# Swaps in a Minibinder for an FxLYD Domain-Containing Protein

The target is an FxLYD domain-containing protein from Phenylobacterium sp., possibly one domain of it.

Target sequence: MIELIFAAALANSIAAPPGIWARARWGAMRPNIELEIENRSTVKAWLVDVTCKAYDARGAVVAVSTSNVAELEPGERTKTWAVADGRATAVRFACNVDVNDWRRPD

Starting binder sequence: DDDDDDDDEKIDERLSSFAVRFIDMAEQMLPYLNTPEQREALRKRIEKTKNFYVKYLKKNKEEIEKKFNELEKKLEEVEQ

Predicted structure:
Amino acid sequence: MIELIFAAALANSIAAPPGIWARARWGAMRPNIELEIENRSTVKAWLVDVTCKAYDARGAVVAVSTSNVAELEPGERTKTWAVADGRATAVRFACNVDVNDWRRPD
Amino acid sequence: DDDDDDDDEKIDERLSSFAVRFIDMAEQMLPYLNTPEQREALRKRIEKTKNFYVKYLKKNKEEIEKKFNELEKKLEEVEQ
Repeated sequence: MIELIFAAALANSIAAPPGIWARARWGAMRPNIELEIENRSTVKAWLVDVTCKAYDARGAVVAVSTSNVAELEPGERTKTWAVADGRATAVRFACNVDVNDWRRPD
Repeated sequence: DDDDDDDDEKIDERLSSFAVRFIDMAEQMLPYLNTPEQREALRKRIEKTKNFYVKYLKKNKEEIEKKFNELEKKLEEVEQ
């Protein structure tokens, strides 16, 4: 547990539920996080939330940023971003993707 | 089955809440947009998001569209 946490603390991360593929990295300017999200399921995803926490060098949360994607069709991939800045310089982030409304086609 | 409109009205209220949250978050992003490319990318995302909510909202469509238009004006002001 602790070793996995510290190893992940050196790397940025993004977690997503089954059916969603996601990738995240620092953007060209430091407070921006570039996000790429794809709906790999067979069902529409509505109200897709992305929550990112930014951490300073000591591991303290210095910013929380959210983004959302209103709709992802099956197979659709989109790019978006979040701003993760605070009073202290953020050095890494961790994001989570949630789908709030899986819509069946019928 | 055909009268699931009551559930759609509950969905309409939820959609309105999410639309307002998107607008608030986009406004918080404005001071951090440092390039014309970033501003244009946000503009396109605002437009796509507005079109989604305008398409699916029933009761609050006009109010939400107005809020999106106000957000677009604020983005144009940042370009100054």

Everything below is computed: the structures are modelled, and each call of better or worse comes from scoring those models, not from an assay.

1. The first mutant is Y56H, in helix 2 of the binder. Following Y56H, this binder is predicted to bind the target more tightly, and it becomes the running best. In the starting design, Tyr56 packs against the target's Trp46, and His56 keeps that same contact. The contact list therefore doesn't explain the gain. One inference is that a smaller, more polar side chain suits this spot beside the tryptophan.

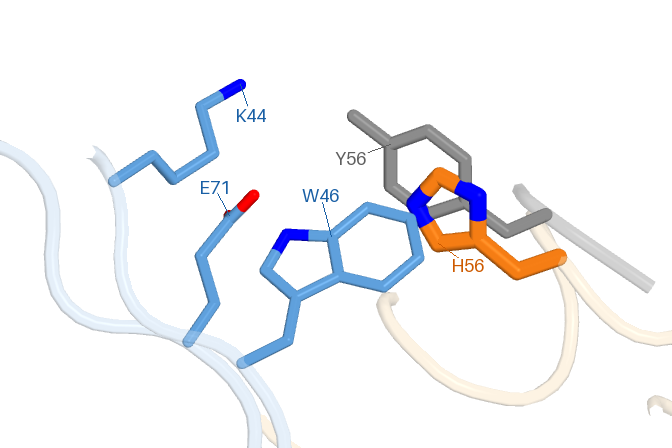
Y56H near the target's Lys44, Trp46 and Glu71, with the old side chain in gray, the new one in orange and the target's residues in blue. Dashes in these pictures mark polar contacts in a single prediction; a bond that most other predictions lack is treated as absent in the text.

2. The next mutant is R21L + Y32I, both in helix 1. The R21L + Y32I variant looks, by prediction, like neither a better nor a worse binder than the running best, which stays as it was. Arg21 forms a salt bridge with the target's Asp49; Leu21 can't, and only grazes Thr66. Tyr32 packs on Pro31 and Val83 of the target, and Ile32 holds both while adding the target's Asn32. Contacts shift elsewhere too, with some gained around Trp102 and others lost at Leu47, Trp46 and Ala70. Perhaps the lost charge pair offsets a benefit from isoleucine, but the paired swaps can't show that.

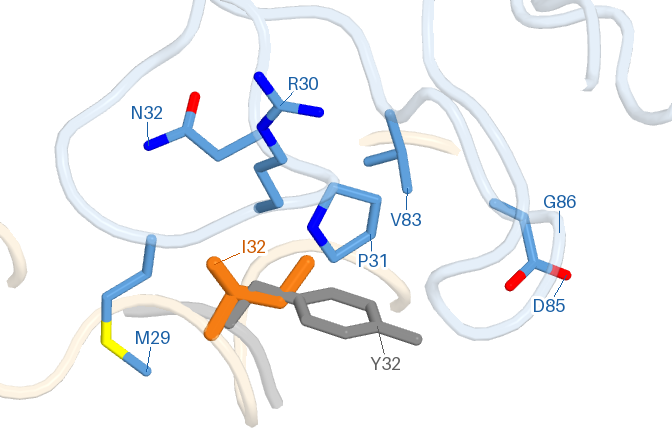
Y32I near the target's Met29, Arg30, Pro31, Asn32, Val83, Asp85 and Gly86.

3. This mutant is Y32V + A41L, placing one swap in each helix. Note on Y32V + A41L: predicted binding stays put, and the running best is unchanged. Tyr32 packs on the target's Pro31 and Val83. Val32 loses both, though its backbone now hydrogen-bonds to the target's Asn32. In helix 2, Leu41 packs on Trp81 just as Ala41 does. Valine is probably too short to replace the tyrosine's packing, with the new hydrogen bond or the larger Leu41 making up the difference.

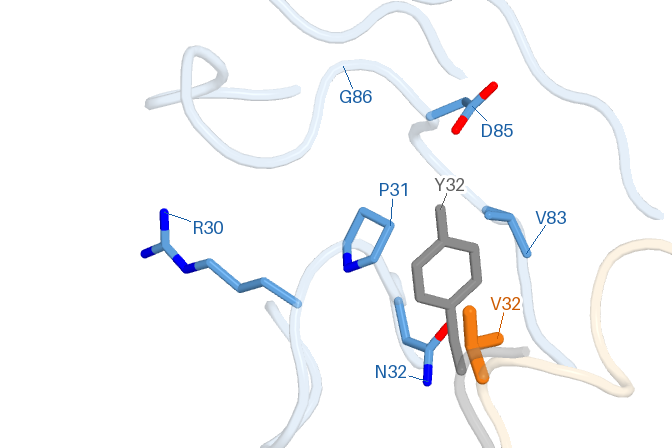
Y32V near the target's Arg30, Pro31, Asn32, Val83, Asp85 and Gly86.

4. Here the mutant is H56N, which returns to the position changed in the first trial. In the H56N variant, the modelled interaction with the target is preserved, so the running best keeps His56. Both His56 and Asn56 pack on the target's Trp46. Asparagine has no aromatic ring, so a ring seems unnecessary here; a compact polar side chain appears to be enough.

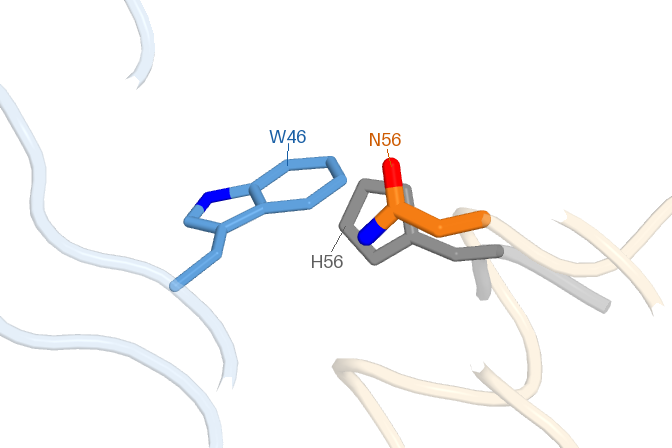
H56N beside the target's Trp46.

5. The mutant is F18W + M29W, two larger aromatic side chains in helix 1. With F18W + M29W, the predicted association of this binder with the target seems to deteriorate, and the swaps are dropped. Trp18 still packs on the target's Leu47, Asp49, Asn68 and Asn100, but the backbone hydrogen bond that residue 18 makes to Asn68 disappears. Trp29 keeps Met29's contacts with Trp81 and Val83. The extra bulk may fit poorly, though the pair doesn't reveal which tryptophan costs more.

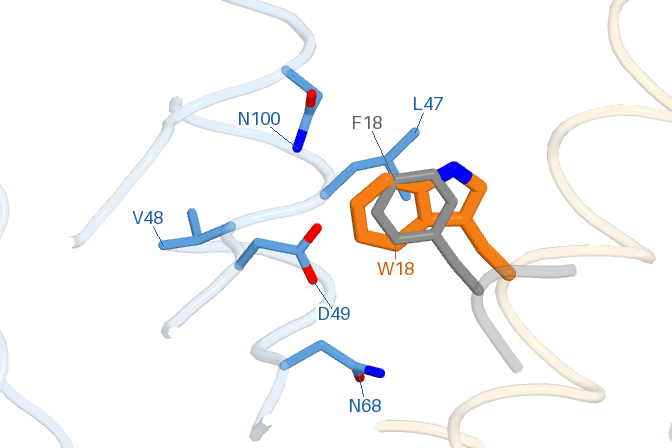
F18W near the target's Leu47, Val48, Asp49, Asn68 and Asn100.

6. The mutant is F18R + F22N, which replaces two phenylalanines on helix 1 with polar residues. Following F18R + F22N, this binder is predicted to bind the target far less tightly, so the running best stands. Arg18 gains a salt bridge with the target's Asp49 and still packs on Leu47, but it loses Asn100 and the backbone hydrogen bond to Asn68. Asn22 stays on Asn68, with its side chain hydrogen-bonding to that residue's backbone. The new polar contacts apparently don't repay the lost hydrophobic surface, though the two swaps can't be separated.

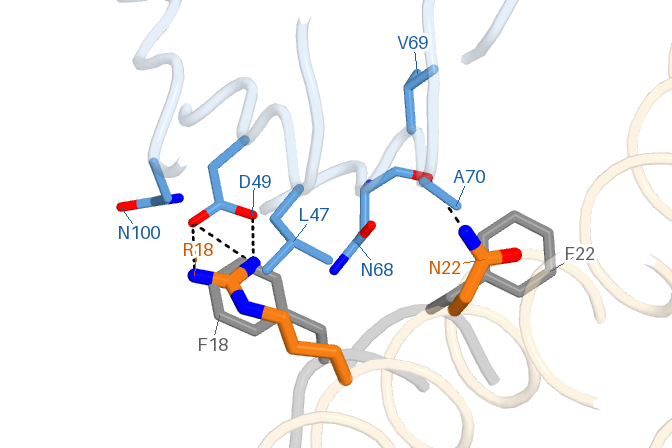
F18R + F22N near the target's Leu47, Asp49, Asn68, Val69, Ala70 and Asn100.

7. The mutant is L42A + T49I, both in helix 2. The L42A + T49I variant looks, by prediction, like a far worse binder than the running best, and neither swap is kept. Leu42 packs on the target's Trp81, and Ala42 still touches it, but with a much smaller side chain. Ile49 packs on Ala70, which Thr49 hardly reaches. Elsewhere, Phe18 loses its packing on Asp49. A likely reason is the thinner cover over Trp81, although T49I may contribute.

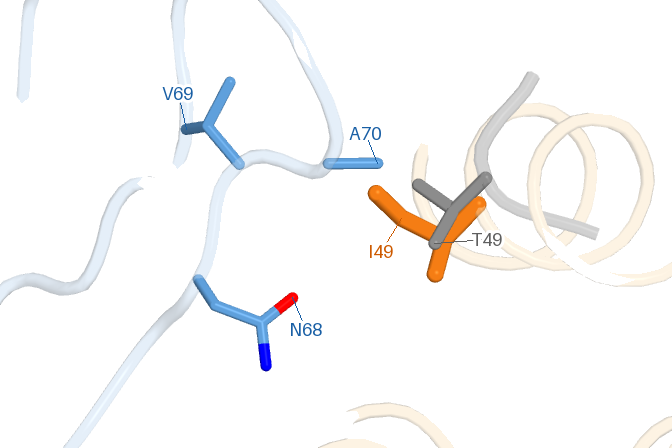
T49I near the target's Asn68, Val69 and Ala70.

8. The mutant is L15I, a single swap in helix 1. Note on L15I: predicted binding goes down, and Leu15 stays. Leu15 packs on the target's Leu47, while Ile15 only brushes it. Phe52 picks up a contact with Leu47, evidently without making up the loss. The two side chains are equally greasy and contain the same number of atoms, so the difference probably lies in their branching.

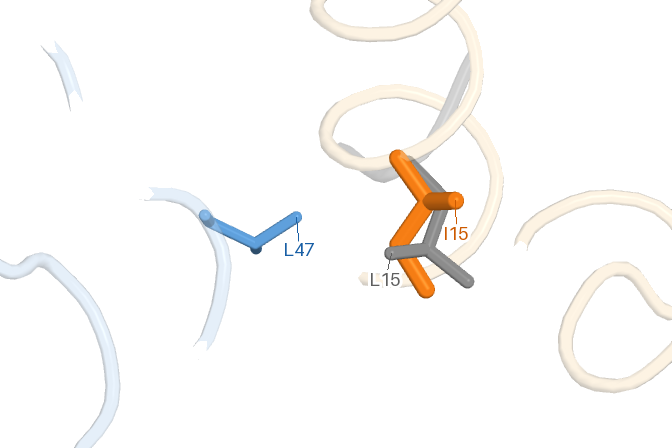
L15I beside the target's Leu47.

9. The mutant is F18Y + F52L, with one swap in each helix. In the F18Y + F52L variant, the modelled interaction with the target is greatly weakened, and the running best is retained. Phe18 packs on the target's Leu47, Asp49 and Asn100 and makes its backbone hydrogen bond to Asn68; Phe52 packs on Trp46, Ala70 and Glu71. Neither replacement settles into a position the model trusts, so no new contacts can be read. The added hydroxyl or the lost ring could be at fault.

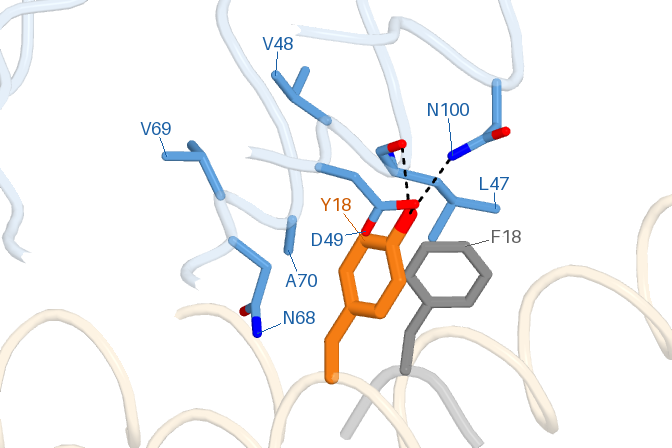
F18Y near the target's Leu47, Val48, Asp49, Asn68, Val69, Ala70 and Asn100.

10. The mutant is R21Q + R45K, with one swap in each helix. With R21Q + R45K, the predicted association of this binder with the target seems to improve, and both swaps join Y56H in the running best. Arg21 has a salt bridge with the target's Asp49; Gln21 trades it for a hydrogen bond to Asn68. Arg45 packs on Val69, whereas Lys45 packs on Thr80 and hydrogen-bonds to Thr78 and to the backbone of Lys79. The richer polar contacts at position 45 may help, but neither swap can claim the credit alone.

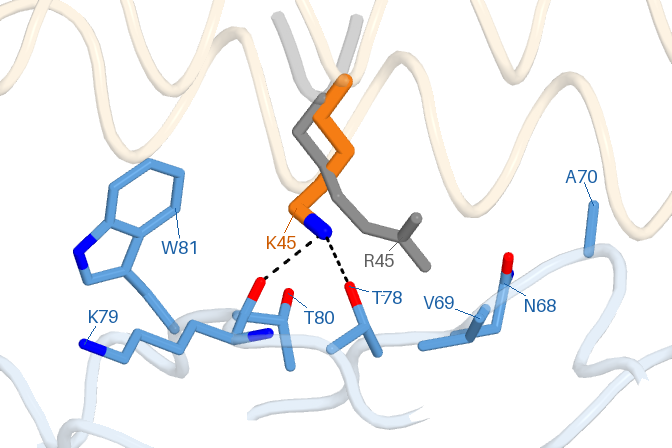
R45K near the target's Asn68, Val69, Ala70, Thr78, Lys79, Thr80 and Trp81.

11. The mutant is Q21H + Y53N, again split between the helices. Following Q21H + Y53N, this binder is predicted to bind the target far less tightly, and the running best holds. His21 loses Gln21's hydrogen bond to the target's Asn68. Tyr53 packs on Leu47 and Ala70, while Asn53 has no steady contact. The binder also shifts on the target, and Phe18 gives up Asp49, Asn100 and its backbone hydrogen bond to Asn68. Losing the large Tyr53 ring may loosen this region, but Q21H could share the blame.

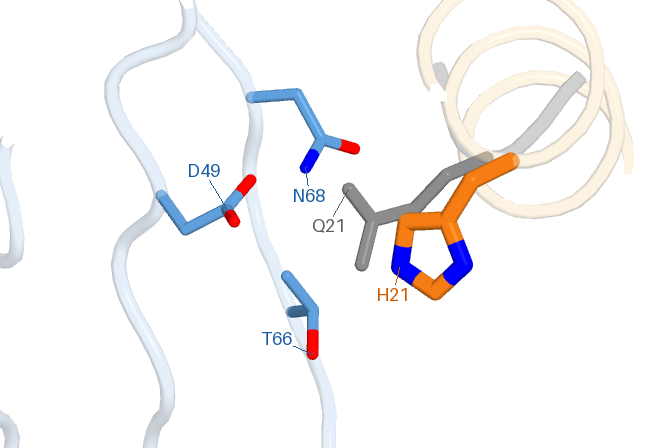
Q21H near the target's Asp49, Thr66 and Asn68.

12. The mutant is F22R, in helix 1. The F22R variant looks, by prediction, like a far worse binder than the running best, so Phe22 remains. Phe22 touches the target's Asn68 only lightly, whereas Arg22 packs on it, hydrogen-bonds to its backbone and reaches Thr80. Phe18 loses Asn100. On paper Arg22 gains more than it loses, so the contacts don't explain the drop.

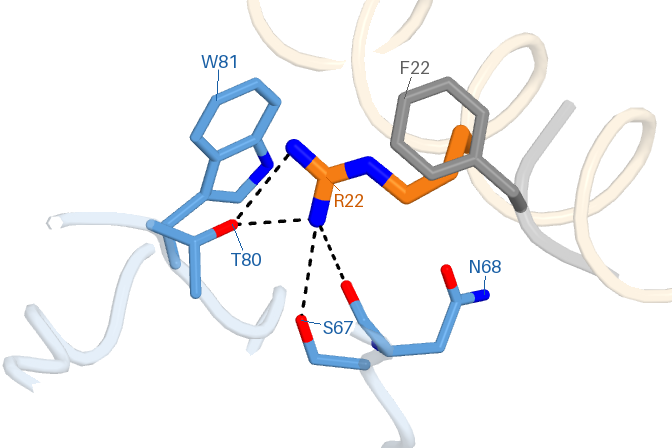
F22R near the target's Ser67, Asn68, Thr80 and Trp81.

13. The mutant is Y53R, in helix 2. Note on Y53R: predicted binding goes down by a wide margin, and Tyr53 is kept. Tyr53 packs on the target's Leu47 and Ala70, while Arg53 has no placement the model trusts. Both target residues are nonpolar, so a charged side chain is probably a poor substitute for an aromatic one.

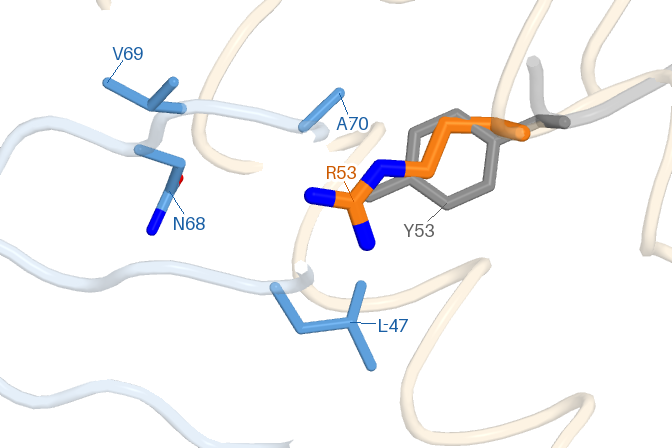
Y53R near the target's Leu47, Asn68, Val69 and Ala70.

14. The mutant is Y32I, this time alone. In the Y32I variant, the modelled interaction with the target is strengthened, and the swap joins the running best. Tyr32 packs on the target's Met29 and Pro31; Ile32 packs instead on the target's Asn32 and Val83. A compact hydrophobic side chain plausibly suits Val83 well.

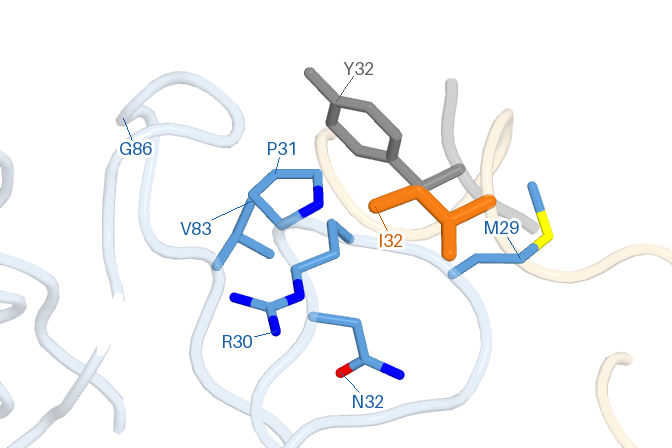
Y32I near the target's Met29, Arg30, Pro31, Asn32, Val83 and Gly86.

15. The mutant is Q38N, at the start of helix 2. With Q38N, the predicted association of this binder with the target seems to hold, and the running best is unchanged. Gln38 makes no steady contact, and Asn38 scarcely meets the target's Lys79. One small polar side chain replaces another where little contact is at stake.

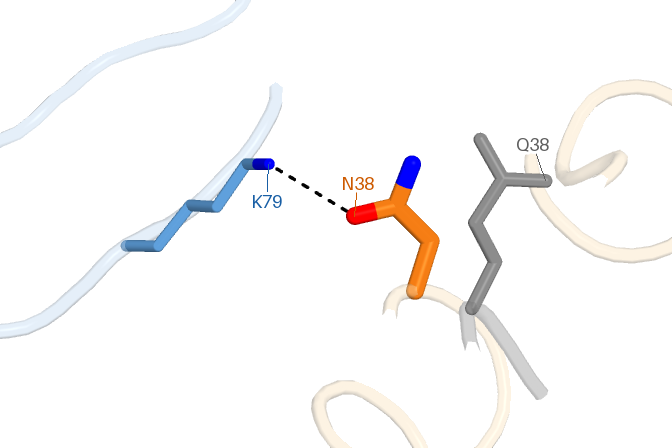
Q38N near the target's Lys79.

16. The mutant is L42M, in helix 2. Following L42M, this binder is predicted to bind the target less tightly, so Leu42 stays. Both side chains pack on the target's Trp81. Elsewhere, Gln21 gains Ser67, and Ile32 swaps Val83 for Met29. Methionine's greater flexibility may make its packing less favorable.

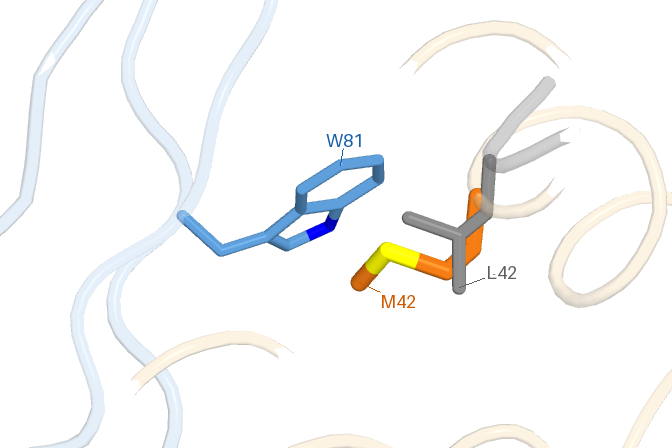
L42M beside the target's Trp81.

17. The mutant is F18K, in helix 1. The F18K variant looks, by prediction, like a far worse binder than the running best, and Phe18 is retained. Lys18 keeps Leu47 and the backbone hydrogen bond to Asn68, and gains a salt bridge with the target's Asp49. It loses Phe18's packing on Asp49, Asn68 and Asn100, and Ile32 lets go of Val83. The charge pair seems unable to replace the broad aromatic surface.

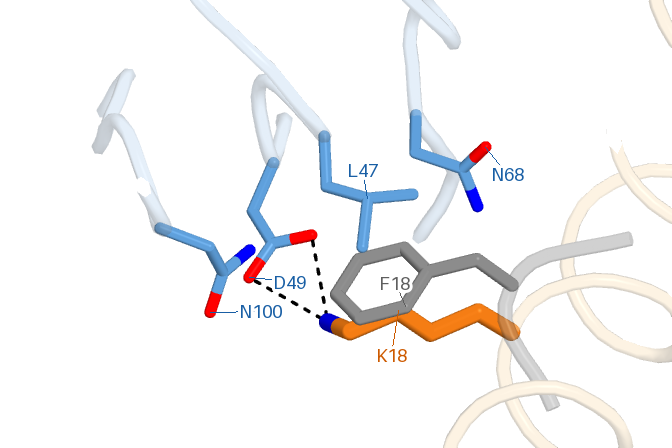
F18K near the target's Leu47, Asp49, Asn68 and Asn100.

The overall best is the starting design with Y56H, R21Q, R45K and Y32I, and it is predicted to bind far better than the start.

Final binder sequence: DDDDDDDDEKIDERLSSFAVQFIDMAEQMLPILNTPEQREALRKKIEKTKNFYVKHLKKNKEEIEKKFNELEKKLEEVEQ

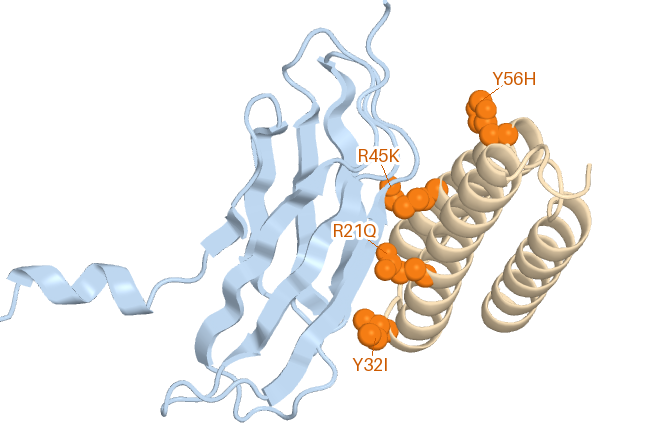
The whole final complex, with the target in pale blue, the binder in pale orange and the side chains that differ from the start as orange spheres.

What this target wants from a binder, as far as these predictions go, is a well-fitted hydrophobic core with polar groups around it. Position 18 favors phenylalanine, set among Leu47, Asp49, Asn68 and Asn100 of the target. Lysine fails there alone, and tryptophan, arginine and tyrosine all fall short in pairs. Position 53 favors tyrosine over arginine, and probably over asparagine. Leucine is favored at 15, against Leu47, and at 42, against Trp81, where even close relatives do worse. Phe22 is best left alone, although its few target contacts don't say why.

Position 32 favors isoleucine, which packs on the target's Asn32 and Val83. Position 56, beside Trp46, favors a compact polar side chain such as histidine or asparagine. Glutamine at 21 and lysine at 45 are favored as a pair, their separate shares unknown. Position 38 seems tolerant.

The main thing to avoid is trading core hydrophobic side chains for charged ones: at position 18, even a new salt bridge with Asp49 doesn't rescue the prediction.